Q: My target is a B30.2/SPRY domain-containing protein from Clupeocephala: RMSDGSQLLYVCELELDTNTVNRLLKLSDNNRKVTYVKEELQSYPDHPDRFKNYPQLLCRTGLTGRCYWEVEWRGDISVSVSYRGIRRRGDSDECLFGFNDQSWRLSCSDRGYSVWHNDVRTKISSSSSSSVSNRVAVYVDYPAGSLSFYRVSSDTLIHLHTFNTTFTEPLYPGFTIRLPVSLCHLSV

My starting minibinder is: MTEEKRRLIEEYKKELVKVMKEFADVAEKLDPEAAEMFRREREEAEKQPVSKLIKLVEKTSDLFAPEELYPYLERMLEISDKILELM

Backbone model:
Amino acid sequence: RMSDGSQLLYVCELELDTNTVNRLLKLSDNNRKVTYVKEELQSYPDHPDRFKNYPQLLCRTGLTGRCYWEVEWRGDISVSVSYRGIRRRGDSDECLFGFNDQSWRLSCSDRGYSVWHNDVRTKISSSSSSSVSNRVAVYVDYPAGSLSFYRVSSDTLIHLHTFNTTFTEPLYPGFTIRLPVSLCHLSV
Amino acid sequence: MTEEKRRLIEEYKKELVKVMKEFADVAEKLDPEAAEMFRREREEAEKQPVSKLIKLVEKTSDLFAPEELYPYLERMLEISDKILELM
């Protein structure tokens, strides 16, 4: 667990991969904001990398080093990392971040936080609304095999969970945006 | 796990199953074909372990749903979170 601010030495600039974005999701603010919009199916062209069923997308660059990023969020969303080969079509576990061995997921809502990896529930945050903030942070230390999630409250990183494993492929940041009026905004 | 926690989980499971059935009924009226993936949960939900129901709720909430279904999704997610806190 690293909460002494050293993570900030590794701030990464992320870029959304517009070829992966599901048609329920609208990109705005120079492709730094993702919104679930009802009744407005987006007209993105067909692409083999596009998520067809789940409202998900990936970032463009695979991570193999140390990388820190923050996400401002509202509604019901998930912040994840995934190997590139996660399935894009279908309604199975192999397509959904956190429900397979290809991906790791932090789910965020006004009810609190939970984490998912490979069909296994791990410890989740309290459901108390006073322990929820509108910003989360992710820190990947790929060589060390660690992935850490935090909530950001004022200027403080508050640790939520750390996965420890051996990563075997580059990690792509990803998002799931569910329920209307939900959004994620990448911070630089 | 204590017996009181086990009893509370079972009570929450009963409520979850009730809301899942209400969700499925509304979904079927709105769009019978879109409701196909929820049909099994309606028919045998009380026989499933709670861990499987929680996973199904999470998957369901990640799919597109008409606005009429949102209150049911929110309630199912709320109950799932309460069960997870007890486990």

How does it sit?

A: The structures and binding effects here are all predictions, with no measurements behind them. Binder helix 3 lies against target Y54, L96, F99 and W116, and forms salt bridges with target D93, R105 and R178. Helix 4 runs past target L179, P180, R111 and R121. Each variant is compared with the parent sequence, the best design so far.

Q: Binder I54, in helix 3, only grazes target R121. Does I54Y improve binding?

A: No, predicted binding stays about the same. The tyrosine rests against R121, and binder K55 gains contact with target W116, but the extra packing apparently adds little. The edit is dropped.

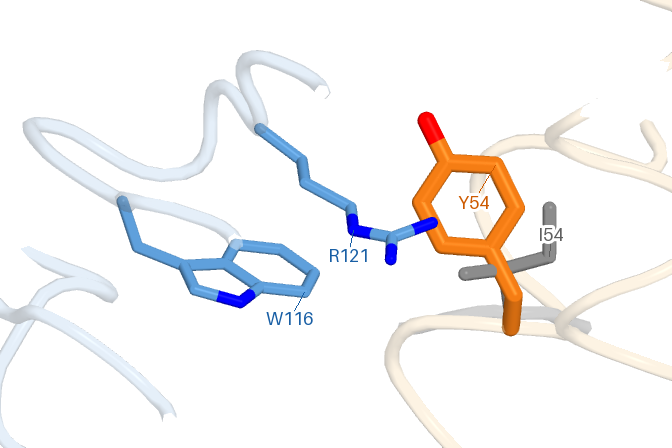
I54Y near target W116 and R121, with the old side chain gray, the new one orange and target residues blue. Here and below, any dashes link polar atoms that lie close in one sampled model; only those that persist from model to model count as bonds in the text.

Q: Binder F64, in a loop, leans on target L24. Does F64R compromise recognition?

A: No, recognition is predicted to be unaffected. Arginine keeps that contact and reaches target L41, so an aromatic ring seems dispensable here. The parent sequence stands.

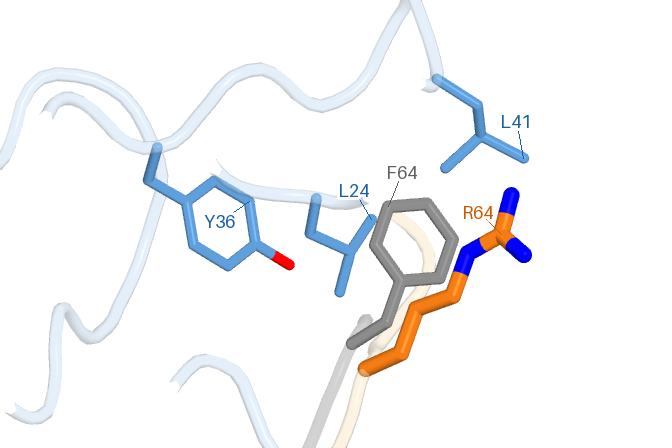
F64R with target L24, Y36 and L41.

Q: Binder K59 pairs with target D93 and touches L96 and F99, while binder M87 has no steady contact. Is K59R with M87A at least as good as the parent sequence?

A: Yes, it is predicted to match it, so nothing changes. R59 keeps the salt bridge and L96 contact, trading target F99 for Y54. Either long, positive side chain appears to serve.

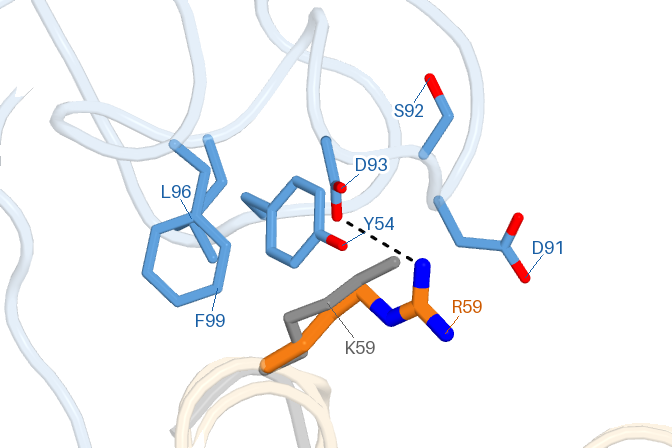
K59R with target Y54, D93, L96 and F99.

Q: In helix 4, binder L84 rests on target R121, and binder E85 has no lasting partner. Would L84Y with E85R destabilise the complex?

A: No, modelled stability stays about the same. Y84 hydrogen-bonds to the backbone of target R121 and lies against R121 and K123, while R85 brushes target R111. Placing arginine near these positive residues might offset a gain, but the effects cannot be separated. Neither edit is kept.

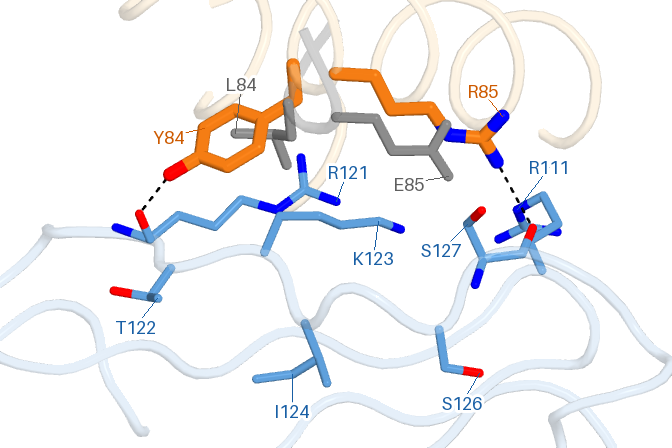
L84Y and E85R with target R111, R121 and K123.

Q: What would E85L alone, at that unengaged binder position, do to binding strength?

A: Probably nothing, by the prediction. Leucine meets target K123, but this contact may be too peripheral to matter. E85 stays.

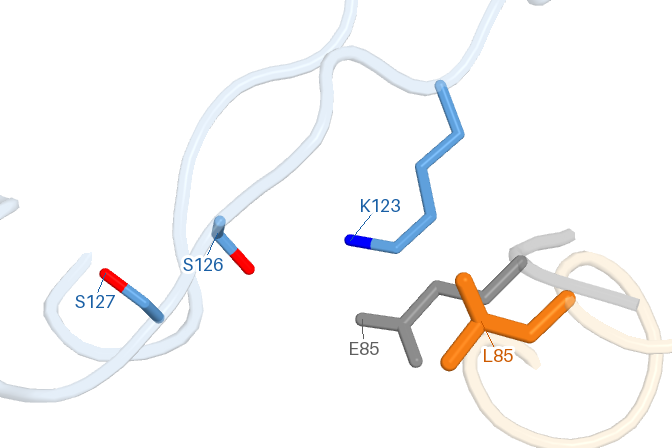
E85L with target K123, S126 and S127.

Q: Binder K55 forms a salt bridge with target D93 and touches F99, and binder L84 sits against target R121. Does K55A with L84A improve binding?

A: Yes, predicted binding goes up greatly, and both edits enter the parent sequence. A55 touches target W116, and A84 touches target R121 and K123. Binder S80 gains a backbone hydrogen bond with R121, and binder D81 meets K123. Smaller side chains may let the helices settle closer, though neither edit can be credited alone.

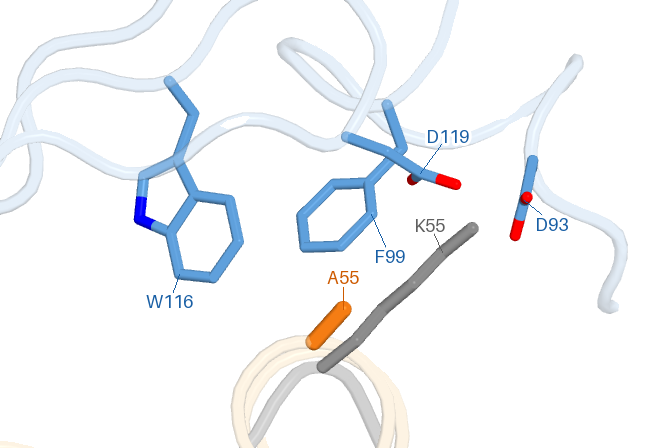
K55A with target D93, F99, W116 and D119.

Q: Binder D62, in helix 3, forms salt bridges with target R105 and R178 and contacts Y54 and L96. Does D62N compromise recognition?

A: No, predicted recognition improves, and the edit is kept. N62 hydrogen-bonds to R105 and fits against Y54, L96 and R178, although some packing elsewhere is lost. Binder E58 already pairs with both arginines, so a neutral amide may satisfy this spot at a lower cost of shedding water than a second acid.

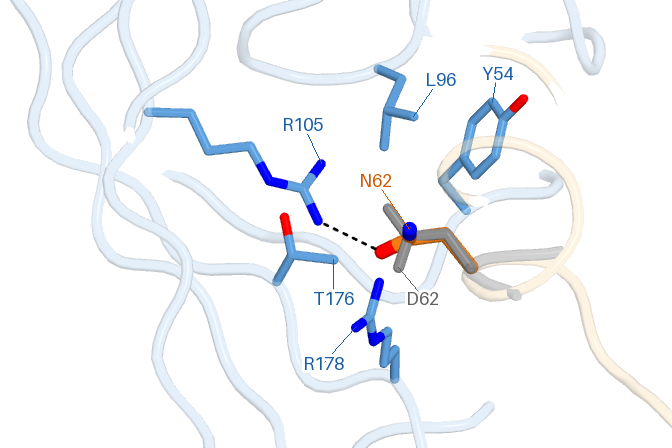
D62N with target Y54, L96, R105 and R178.

Q: In helix 4, binder L77 now touches target R178, and binder E85 touches target K123. Does L77D with E85D hold up against the parent sequence?

A: Yes, the two are predicted to be about level. Each aspartate forms a salt bridge with the residue its predecessor touched, perhaps only repaying the lost packing and hydration. Neither is carried forward.

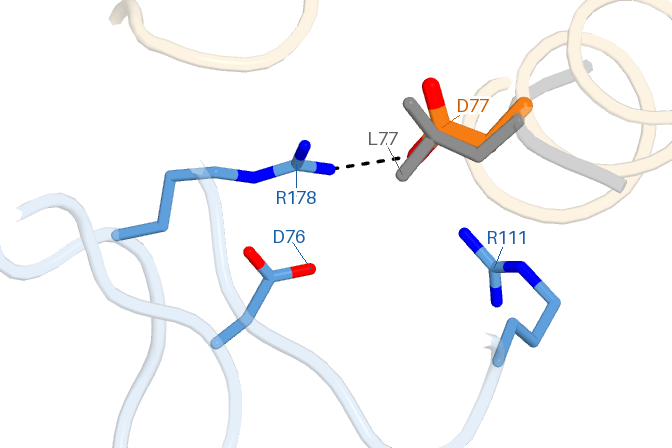
L77D with target D76, R111 and R178.

Q: Binder A84 lies against target R121 and K123. Would A84E destabilise the complex?

A: Yes, the complex is predicted to be greatly destabilised, so A84 stays. Glutamate forms salt bridges with both, but binder D81 loses its bridge to R121, and binder L77 and E85 lose their packing. The longer, charged side chain may compete with D81 and unsettle helix 4.

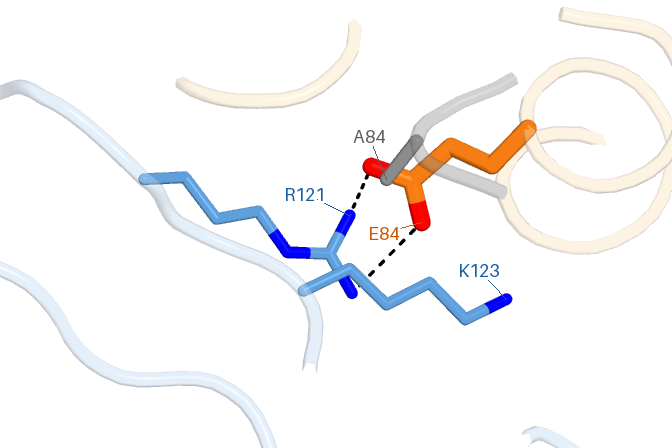
A84E with target R121 and K123.

Q: Binder E58 pairs with target R105 and R178 and lies on F99 and W116. Binder D81 pairs with target R111 and R121. What would E58Y with D81W do to binding?

A: It is expected to weaken binding sharply, and both edits are dropped. Y58 contacts target F99, W116 and R178, and W81 contacts target R111, G112 and K123. Both positions lose their salt bridges, and binder A84 loses its contacts. Aromatic bulk seems a poor substitute for charge pairing, though either edit could account for most of the loss.

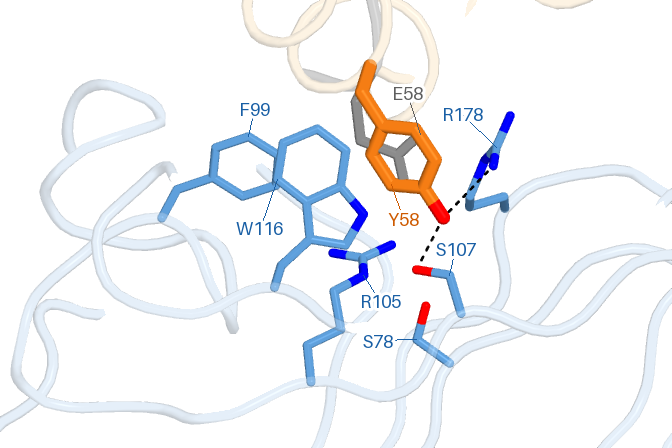
E58Y with target F99, R105, W116 and R178.

Q: Binder M37, in helix 2, scarcely reaches target D91. Does M37K improve binding?

A: Yes, predicted binding goes up, and K37 joins the parent sequence. It forms a salt bridge with D91, although binder A84 loses touch with target K123. A flexible, positive side chain probably suits this acidic loop better than methionine.

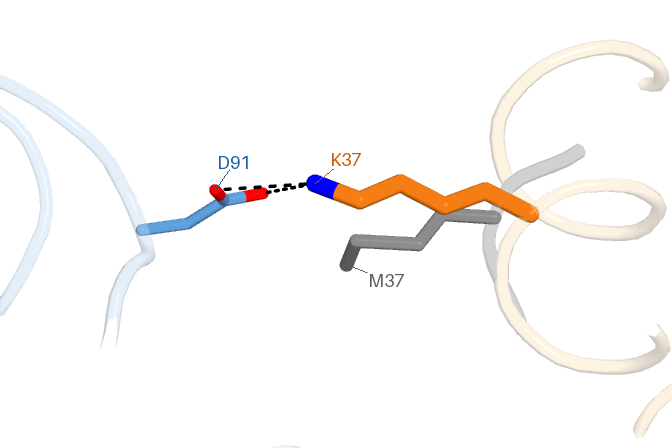
M37K with target D91.

Q: Binder A55 now only skims target F99, W116 and D119. Does A55I compromise recognition?

A: No, modelled recognition is about the same, and A55 stays. Isoleucine packs against F99 and D119, but binder K52 loses its salt bridge to D119, and binder K59 leaves target Y54 and L96. The gains and losses may cancel.

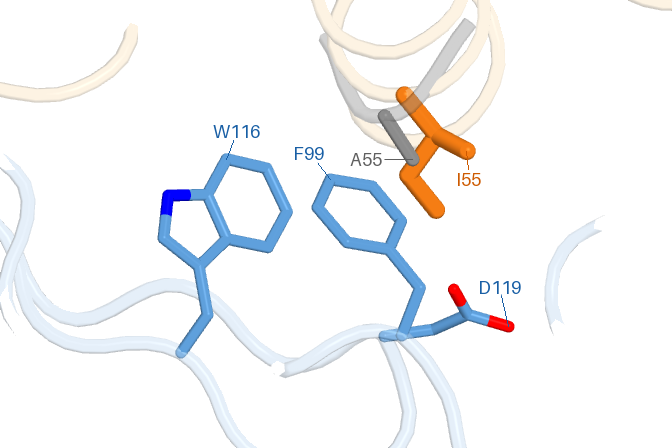
A55I with target F99, W116 and D119.

Q: Binder A84 still touches target R121. Is the A84Q variant at least as good as the parent sequence?

A: No, it is predicted to fall far short, and is dropped. Glutamine also touches R121, so the contacts do not explain the loss. Together with A84E, this suggests that long, flexible polar side chains fit poorly here.

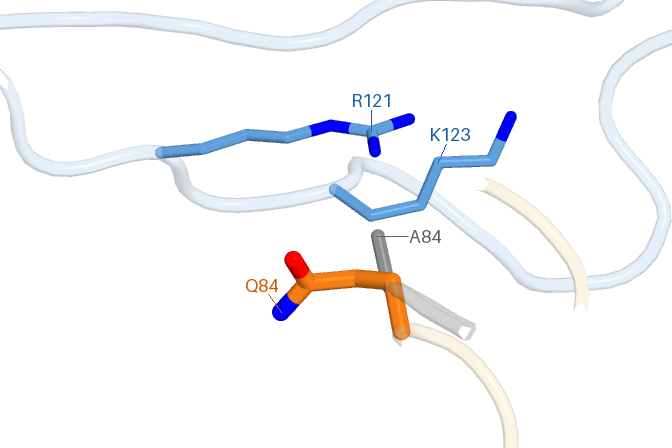
A84Q with target R121 and K123.

Q: Binder E67, in helix 4, sits near the like charge of target E39. Would E67D destabilise the complex?

A: No, predicted stability is about unchanged, and E67 stays. Aspartate gains a salt bridge with target K38 but remains near E39, and binder K59 loses contact with target Y54, plausibly leaving no net benefit.

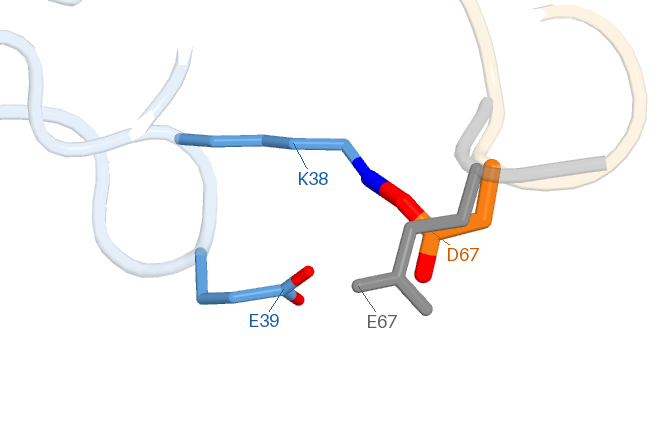
E67D with target K38 and E39.

Q: Binder L63, in the loop after helix 3, rests against target Y54 and D91. What would L63F do to binding strength?

A: The prediction is weaker binding, so L63 stays. Phenylalanine keeps both contacts and adds target N53. Binder E58 and F64 gain contacts too, but binder K59 loses Y54. The ring may crowd its neighbours, though the contacts alone do not settle this.

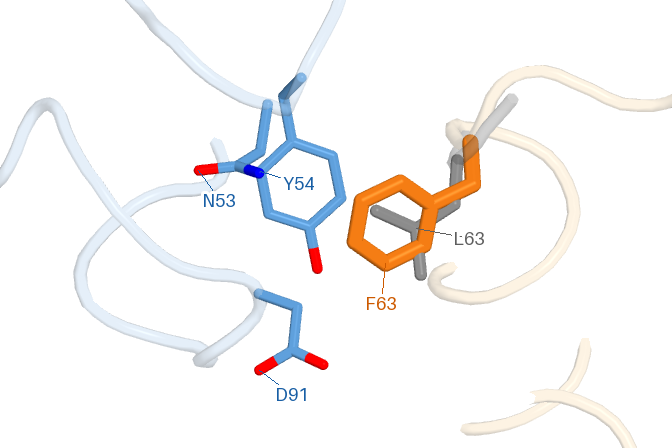
L63F with target N53, Y54 and D91.

Q: Which design comes out best?

A: The one carrying M37K, K55A, D62N and L84A, predicted to bind far better than the start, with a confidently modelled interface: MTEEKRRLIEEYKKELVKVMKEFADVAEKLDPEAAEKFRREREEAEKQPVSKLIALVEKTSNLFAPEELYPYLERMLEISDKIAELM

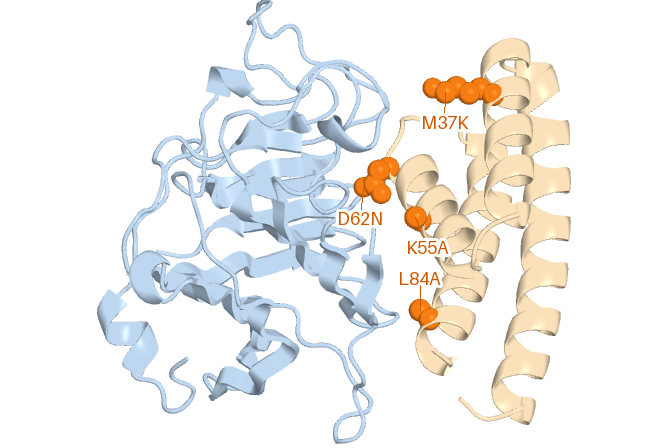
The final complex, with the target pale blue, the binder pale orange and side chains that differ from the start as orange spheres.

Q: What does this target want from a binder?

A: The predictions favor acids at binder 58, facing target R105 and R178, and at 74 and 81, facing target R111, with 81 also reaching R121. They favor positive side chains at binder 37, 52 and 59, opposite target D91, D119 and D93 respectively. Around target Y54, they prefer neutral asparagine at binder 62 and leucine at 63, while binder Y70 and L77 supply packing along target R178 to P180.

Alanines at binder 55 and 84 are favored as a pair, with isoleucine tolerated at 55. The predictions disfavor glutamate or glutamine at 84, phenylalanine at 63, and aromatics replacing the acids at 58 and 81 together. An added contact or salt bridge is not enough by itself, and should be weighed against the contacts it displaces.